User: The target is a DUF4197 domain-containing protein from Bacteroidota.

Target sequence: MKKILILSALILGLNFVSHAQSLLSKVGTAAAASTGFDAASLASGIIGKLTPALSLTPAQKPTVTTIVKDFLVQKATIMATQKTDPAAYQSKFGKLFSGLKSKLGTALTVAQLAKFTSLKPATPSASNVLSQLFY

Starting minibinder: SKSDYRRSYNILQIAINIVLEELEEVRRRKREGDGEAEEEEREIREYLRELRRWRAKAAALIAA

The predicted pose of the binder on its target:
Amino acid sequence: MKKILILSALILGLNFVSHAQSLLSKVGTAAAASTGFDAASLASGIIGKLTPALSLTPAQKPTVTTIVKDFLVQKATIMATQKTDPAAYQSKFGKLFSGLKSKLGTALTVAQLAKFTSLKPATPSASNVLSQLFY
Amino acid sequence: SKSDYRRSYNILQIAINIVLEELEEVRRRKREGDGEAEEEEREIREYLRELRRWRAKAAALIAA
């Protein structure tokens, strides 16, 4: 069954197919592997910080982990532009981040989502793994 | 820095190679009469053009 993927088309120029999401995942996974950007390991570390900060329930954790991991894989597809075209990076990151918040909003309570927004580090930091979600 | 731009170029080359492999697969499906393959090919070609533009920008920065 063909699926239409409008959000990915805005980010990556693809317009209409679930095949496009599989391709983006392949590209993101390979890009992450070539740079040591380990989306699964980063997602695990992020969940370790989000769980206490948001009081995530055991029922919420698998869904939030998947949402975070998928976001990181998608981010990996655009990370190559960060130094060479910062304006393009910022535009595409903004769209990815809006998608992240939307998906988290389906898994979190209103209070948890508000708290999530407040966790943004003031500046990017290698010592704060939450930076990967916000920068 | 030139090393950052070279790293970006190499990542984009990996991405382009993956997309080229997918394009060949979709072209095979199109030859086999898969009606969805024509739209998929068009979308993959648009993505490939974007990746090539980014790679060209990295190359220009390396050469500068």

Reply: All structures and binding outcomes here are computed predictions, not measurements.

User: What does I14M+W54D do to the binder as a first step?

Reply: It outperforms the start by a wide margin in silico and becomes the incumbent. On helix 1, I14 only grazes the target's A30 and S34, whereas the longer M14 rests against both and against A31. On helix 2, D54 keeps tryptophan's contact with target T81 and replaces its packing against target K92 with a salt bridge. Binder Y5 loses target K83. Closer packing and charge pairing may both help, but their contributions cannot be separated.

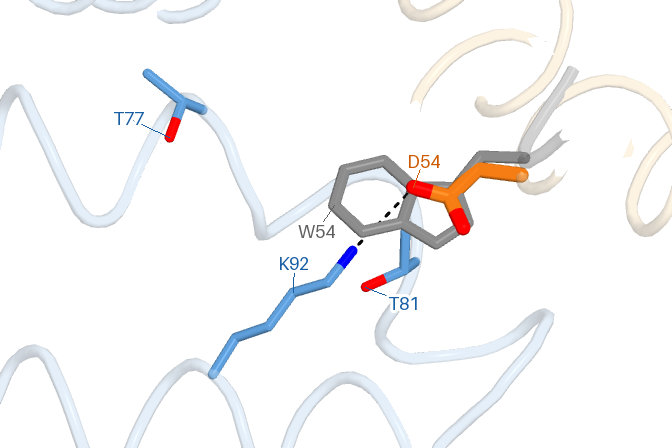
W54D is shown near target T77, T81 and K92, with the old side chain gray, the new one orange and target residues blue. These views use one predicted model apiece and draw its polar contacts as dashes; some don't hold up in repeat predictions, and the text doesn't count them.

User: With that pair carried forward, how does E50W fare?

Reply: It ranks far lower than the incumbent. On helix 2, E50 forms a salt bridge with target K92, while tryptophan merely lies against that lysine. Binder D54 switches from packing to hydrogen bonding with target T81, and binder Y5 regains target K83. A bulky, rigid ring may suit this spot poorly, so the lost charge need not be the cause.

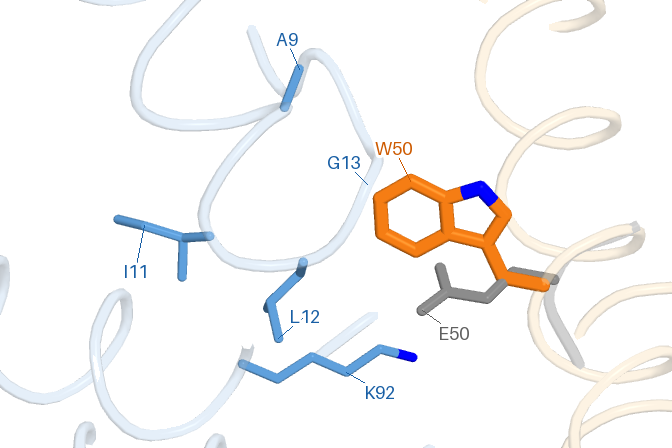
E50W is shown with target A9, I11, L12, G13 and K92.

User: What about R7Y+E50D?

Reply: This pair underperforms in silico. R7, on helix 1, has no stable partner, and Y7 gains contact with target T35. The shorter D50 still pairs with target K92, but binder D54 now sits near the target's D85. Repulsion between those acids could contribute, though neither substitution can be blamed alone.

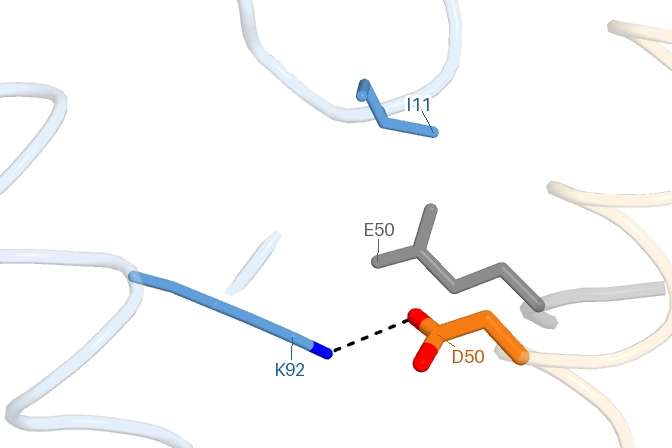
E50D appears beside target I11 and K92.

User: And E40N+L61H, both on helix 2?

Reply: The design ranks much lower. N40 still touches target H19 but lacks the hydrogen bond that glutamate makes to it. L61 sits against target T84, whereas the more polar H61 finds no lasting contact. Either loss, or both, could account for the drop.

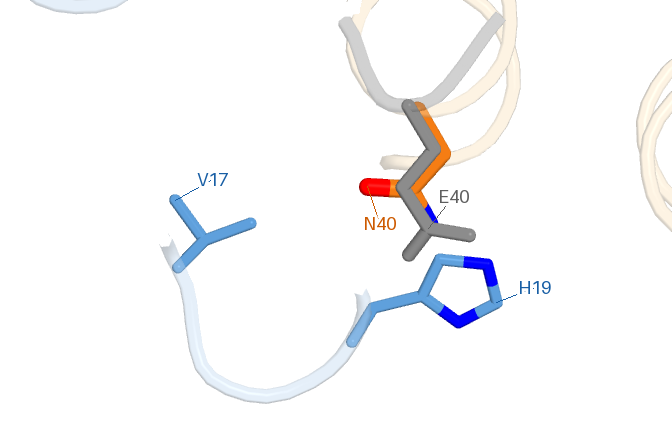
E40N is drawn with target V17 and H19.

User: How does D54E+A58V compare?

Reply: It underperforms heavily in silico. In the incumbent, D54 contacts target T81 and K92, and A58, a turn further along helix 2, just brushes target T84. Both substitutions add bulk, so crowding is conceivable, but the variant cannot be placed reliably on the target and its contacts offer no explanation.

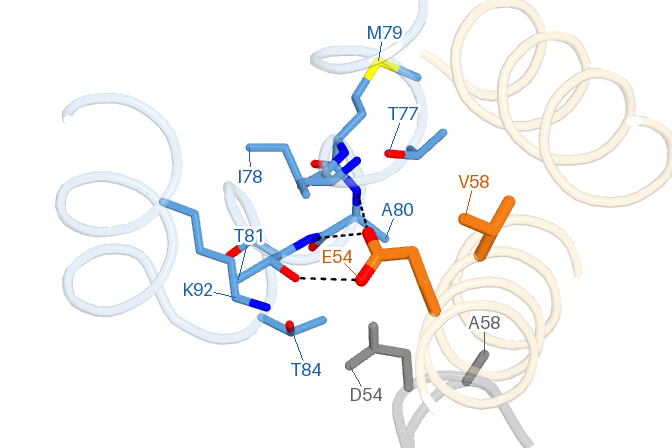
D54E+A58V is shown with target residues including T77, T81, T84 and K92.

User: What happens with I18L+E40L?

Reply: That step ranks lower. On helix 1, I18 lies against target K26 and V27, while leucine, branched at a different carbon, reaches only V27. L40 stays against target H19, but its hydrocarbon side chain cannot hydrogen bond. Each substitution removes an interaction, and either may matter.

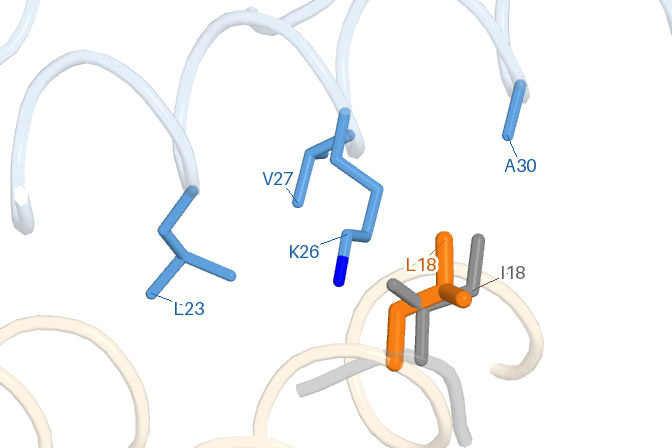
I18L appears with target L23, K26, V27 and A30.

User: And V19W on its own?

Reply: It underperforms the incumbent in silico. V19, on helix 1, touches target L23, while tryptophan spreads across target L14, V17, A20, L23 and L24. Binder R7 and A15 also gain contacts, although binder E40 loses its packing against target H19. The contacts do not clearly explain the result: a broader hydrophobic footprint is no guarantee of better predicted binding.

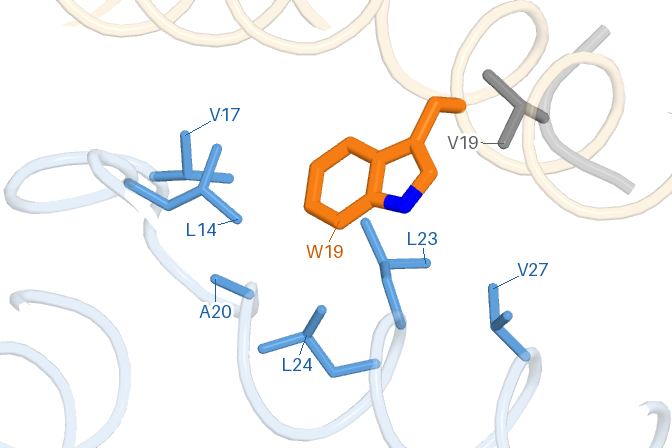
V19W is shown among target L14, V17, A20, L23, L24 and V27.

User: What does I11V do?

Reply: It ranks higher and becomes the incumbent, joining M14 and D54. On helix 1, I11 contacts target T35 and A80. Valine, one carbon smaller, keeps A80 and meets target A31 in place of T35. Further along the helix, binder E22 gains a salt bridge with target K26. A compact nonpolar side chain plausibly fits better against these two small alanines.

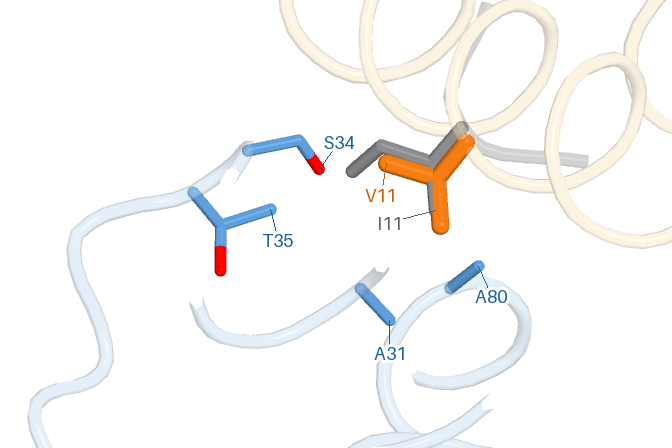
I11V is drawn with target A31, S34, T35 and A80.

User: From that incumbent, how does E22A fare?

Reply: The ranking is essentially unchanged. E22 hydrogen bonds to target H19, rests against it and target L23, and pairs with target K26. Alanine keeps only the L23 contact, which binder I44 now makes too. The glutamate's polar interactions therefore seem dispensable, perhaps because water competes for them. The incumbent keeps E22.

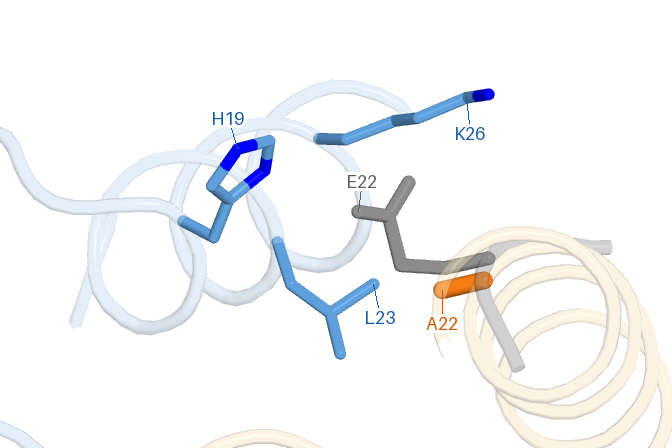
E22A appears beside target H19, L23 and K26.

User: What about E50N+L61A?

Reply: It ranks far lower. Neutral N50 gives up the salt bridge to target K92, and the short A61 no longer reaches target T84. The binder shifts, with its M14 losing target A31 and its E22 losing the bridge to target K26. Removing two helix 2 contacts together may unsettle the wider interface, though each one's share is unknown.

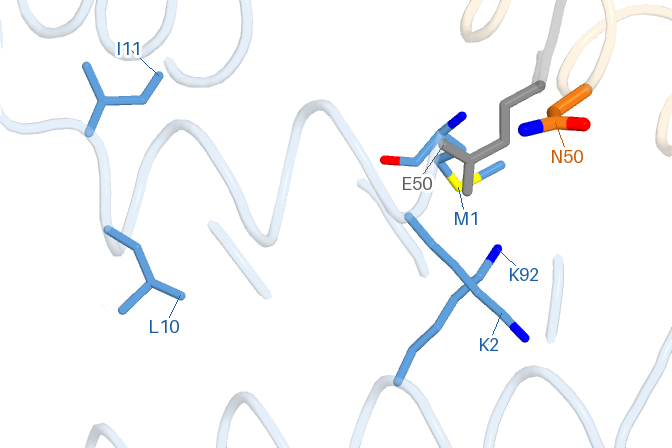
E50N is shown with target M1, K2, L10, I11 and K92.

User: And E22S?

Reply: It performs about level with the incumbent in silico and is not carried forward. Like alanine, serine touches target L23 and gives up target H19 and K26. This again suggests that the position needs neither a long side chain nor a negative charge.

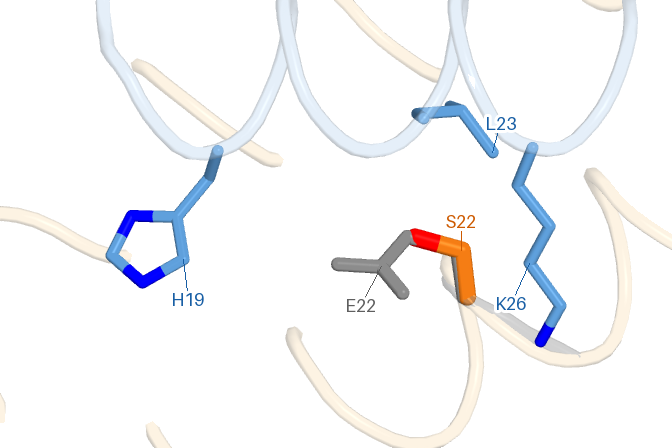
E22S is drawn beside target H19, L23 and K26.

User: How does K57H+L61N compare?

Reply: This step underperforms in silico. On helix 2, K57 forms a salt bridge with target D85. Histidine still touches D85 but trades the bridge for a hydrogen bond to the backbone of target T84, while N61 loses leucine's contact with T84. The binder moves, and its D4 loses a salt bridge to target K83. The new hydrogen bond apparently cannot offset the losses along this loop.

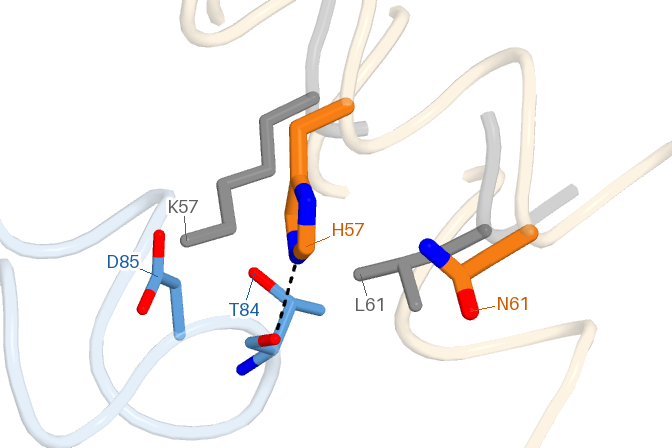
K57H+L61N appears with target T84 and D85.

User: What happens with E46V+L61T?

Reply: The design ranks much lower. Position 46, on helix 2, has no persistent target contact as either residue, and the shorter, more polar T61 loses target T84. That makes position 61 the likelier cause, although valine is also less favorable in a helix than glutamate, and this step isolates neither.

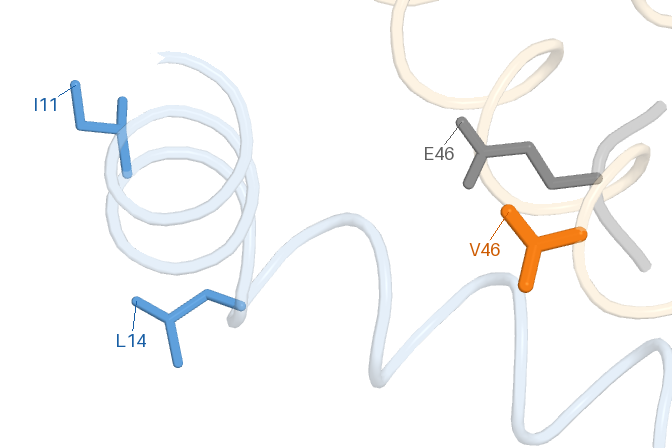
E46V is shown with target I11 and L14.

User: What does E22L do?

Reply: It underperforms by a large margin in silico. Leucine lies against target L23 and K26, without the hydrogen bond to target H19 or the salt bridge. Alanine and serine lose those too at no evident cost, so their absence is an unlikely explanation. A branched hydrophobic group beside the charged K26 may be the problem, but the contacts do not settle it.

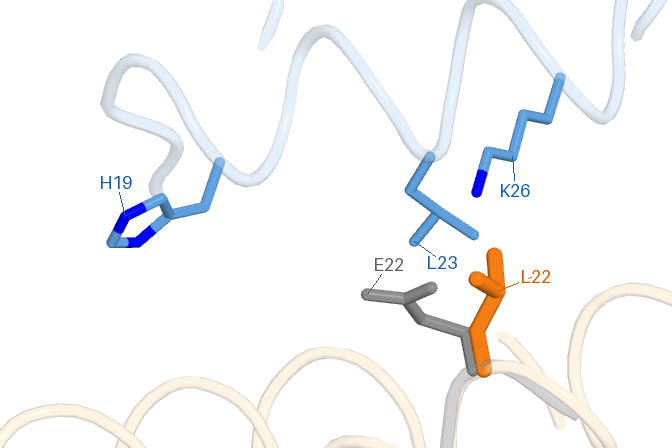
E22L is drawn with target H19, L23 and K26.

User: And E22Q?

Reply: It ranks about the same, and the incumbent stays. Of glutamate's partners, glutamine retains only target L23. The binder shifts, and its E40 gains a hydrogen bond to target H19. Since this fairly long polar residue is tolerated, leucine's penalty more likely reflects shape or hydrophobicity than size alone.

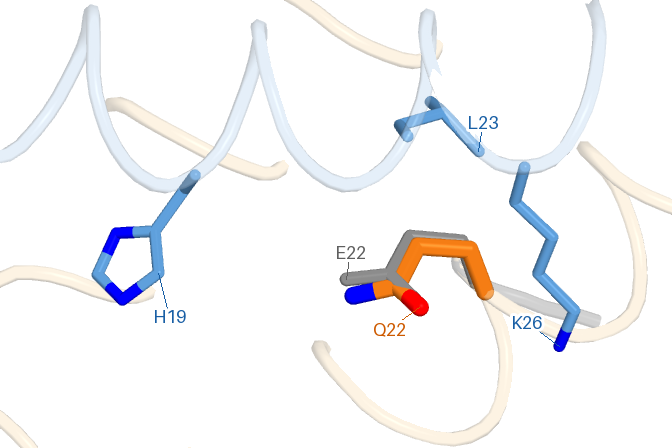
E22Q appears near target H19, L23 and K26.

User: How does V11S+Y47L fare?

Reply: It ranks far below the incumbent. S11 hydrogen bonds to target S34 but abandons valine's packing against target A31 and A80. On helix 2, Y47 spans target L23 and L24, while leucine reaches only L23. Binder M14 also loses target A31, and binder D4 its bridge to target K83. Thinner nonpolar packing on both helices is a plausible cause.

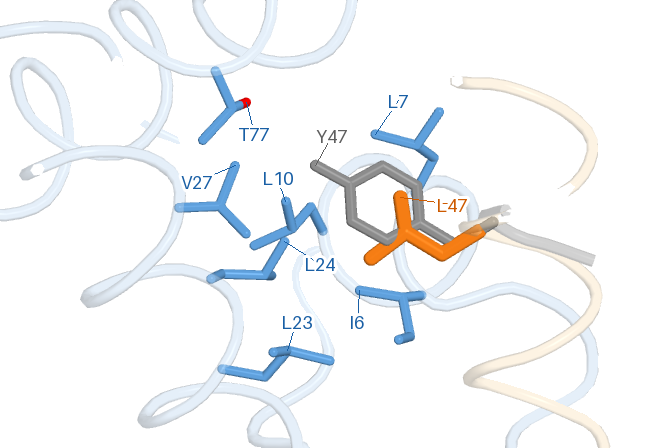
Y47L is shown among target residues including L10, L23, L24 and V27.

User: What about V11Y+L61I?

Reply: The pair underperforms severely in silico. V11 fits against target A31 and A80, and L61 against target T84, but the variant has no dependable predicted placement to compare. Tyrosine may be too large for valine's site, and isoleucine's branching may alter the fit at 61. Both ideas remain conjecture.

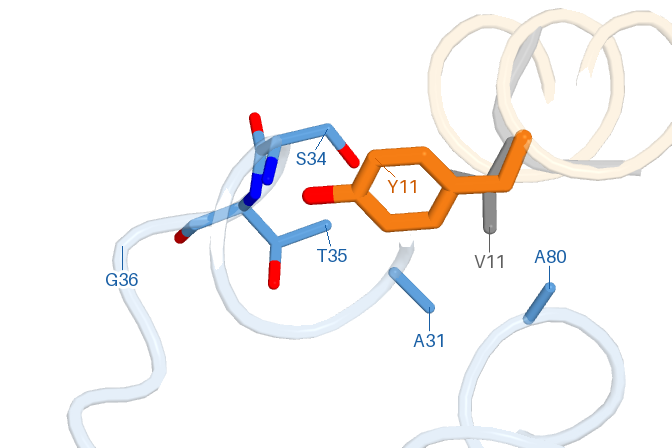
V11Y, with the variant laid onto the incumbent's pose, is shown near target A31, S34, T35, G36 and A80.

User: And V26T+E50M?

Reply: It comes out roughly even in silico and is not adopted. On helix 1, T26 loses valine's contact with target H19. M50 forms no salt bridge and only skims target L12 and K92. Unless the substitutions offset each other, the charge at 50 is not essential, and flexible methionine may be accommodated where tryptophan is not.

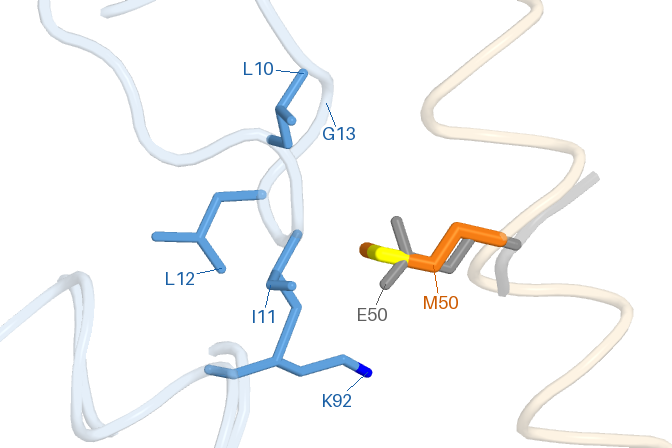
E50M appears with target L10, I11, L12, G13 and K92.

User: Which design is best overall?

Reply: The incumbent carrying I11V+I14M+W54D, which ranks far higher than the start and has a confidently predicted interface.

Final sequence: SKSDYRRSYNVLQMAINIVLEELEEVRRRKREGDGEAEEEEREIREYLRELRRDRAKAAALIAA

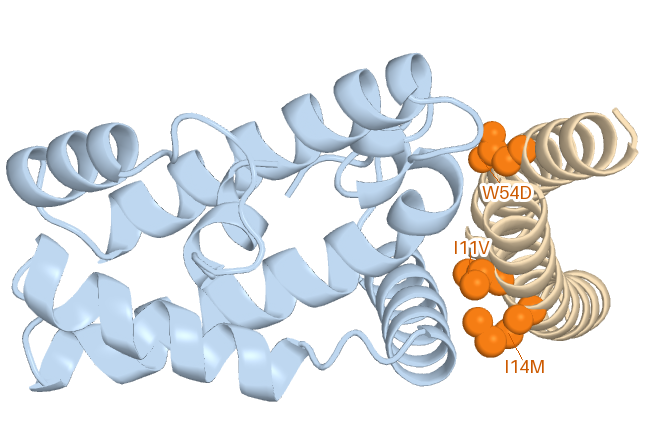
The whole final complex shows the target in pale blue and the binder in pale orange, with side chains that differ from the start as orange spheres.

User: What does this target want from a binder?

Reply: The predictions favor closely fitted nonpolar packing against the target's helices. On binder helix 1, that means a compact V11 against target A31 and A80, and M14 across target A30, A31 and S34. Binder S8 and L12 also meet target A80, while binder I18, V19 and Y47 cover the target's patch of L23, L24 and V27.

They also favor complementary charges, with binder D4 at target K83, binder K57 at target D85 and binder D54 at target K92, although the gain from D54 is seen only together with M14. Leucine is the safest choice at binder position 61, against target T84: every replacement ranks lower, albeit always alongside another substitution.

Binder position 22 accepts small or polar residues, and position 50 appears to accept methionine as well as glutamate. The predictions argue against leucine at 22 and tryptophan at 19 or 50. On the weaker evidence of paired substitutions, they also discourage serine or tyrosine at 11, added bulk at 54 and 58, and replacing binder E40 or Y47.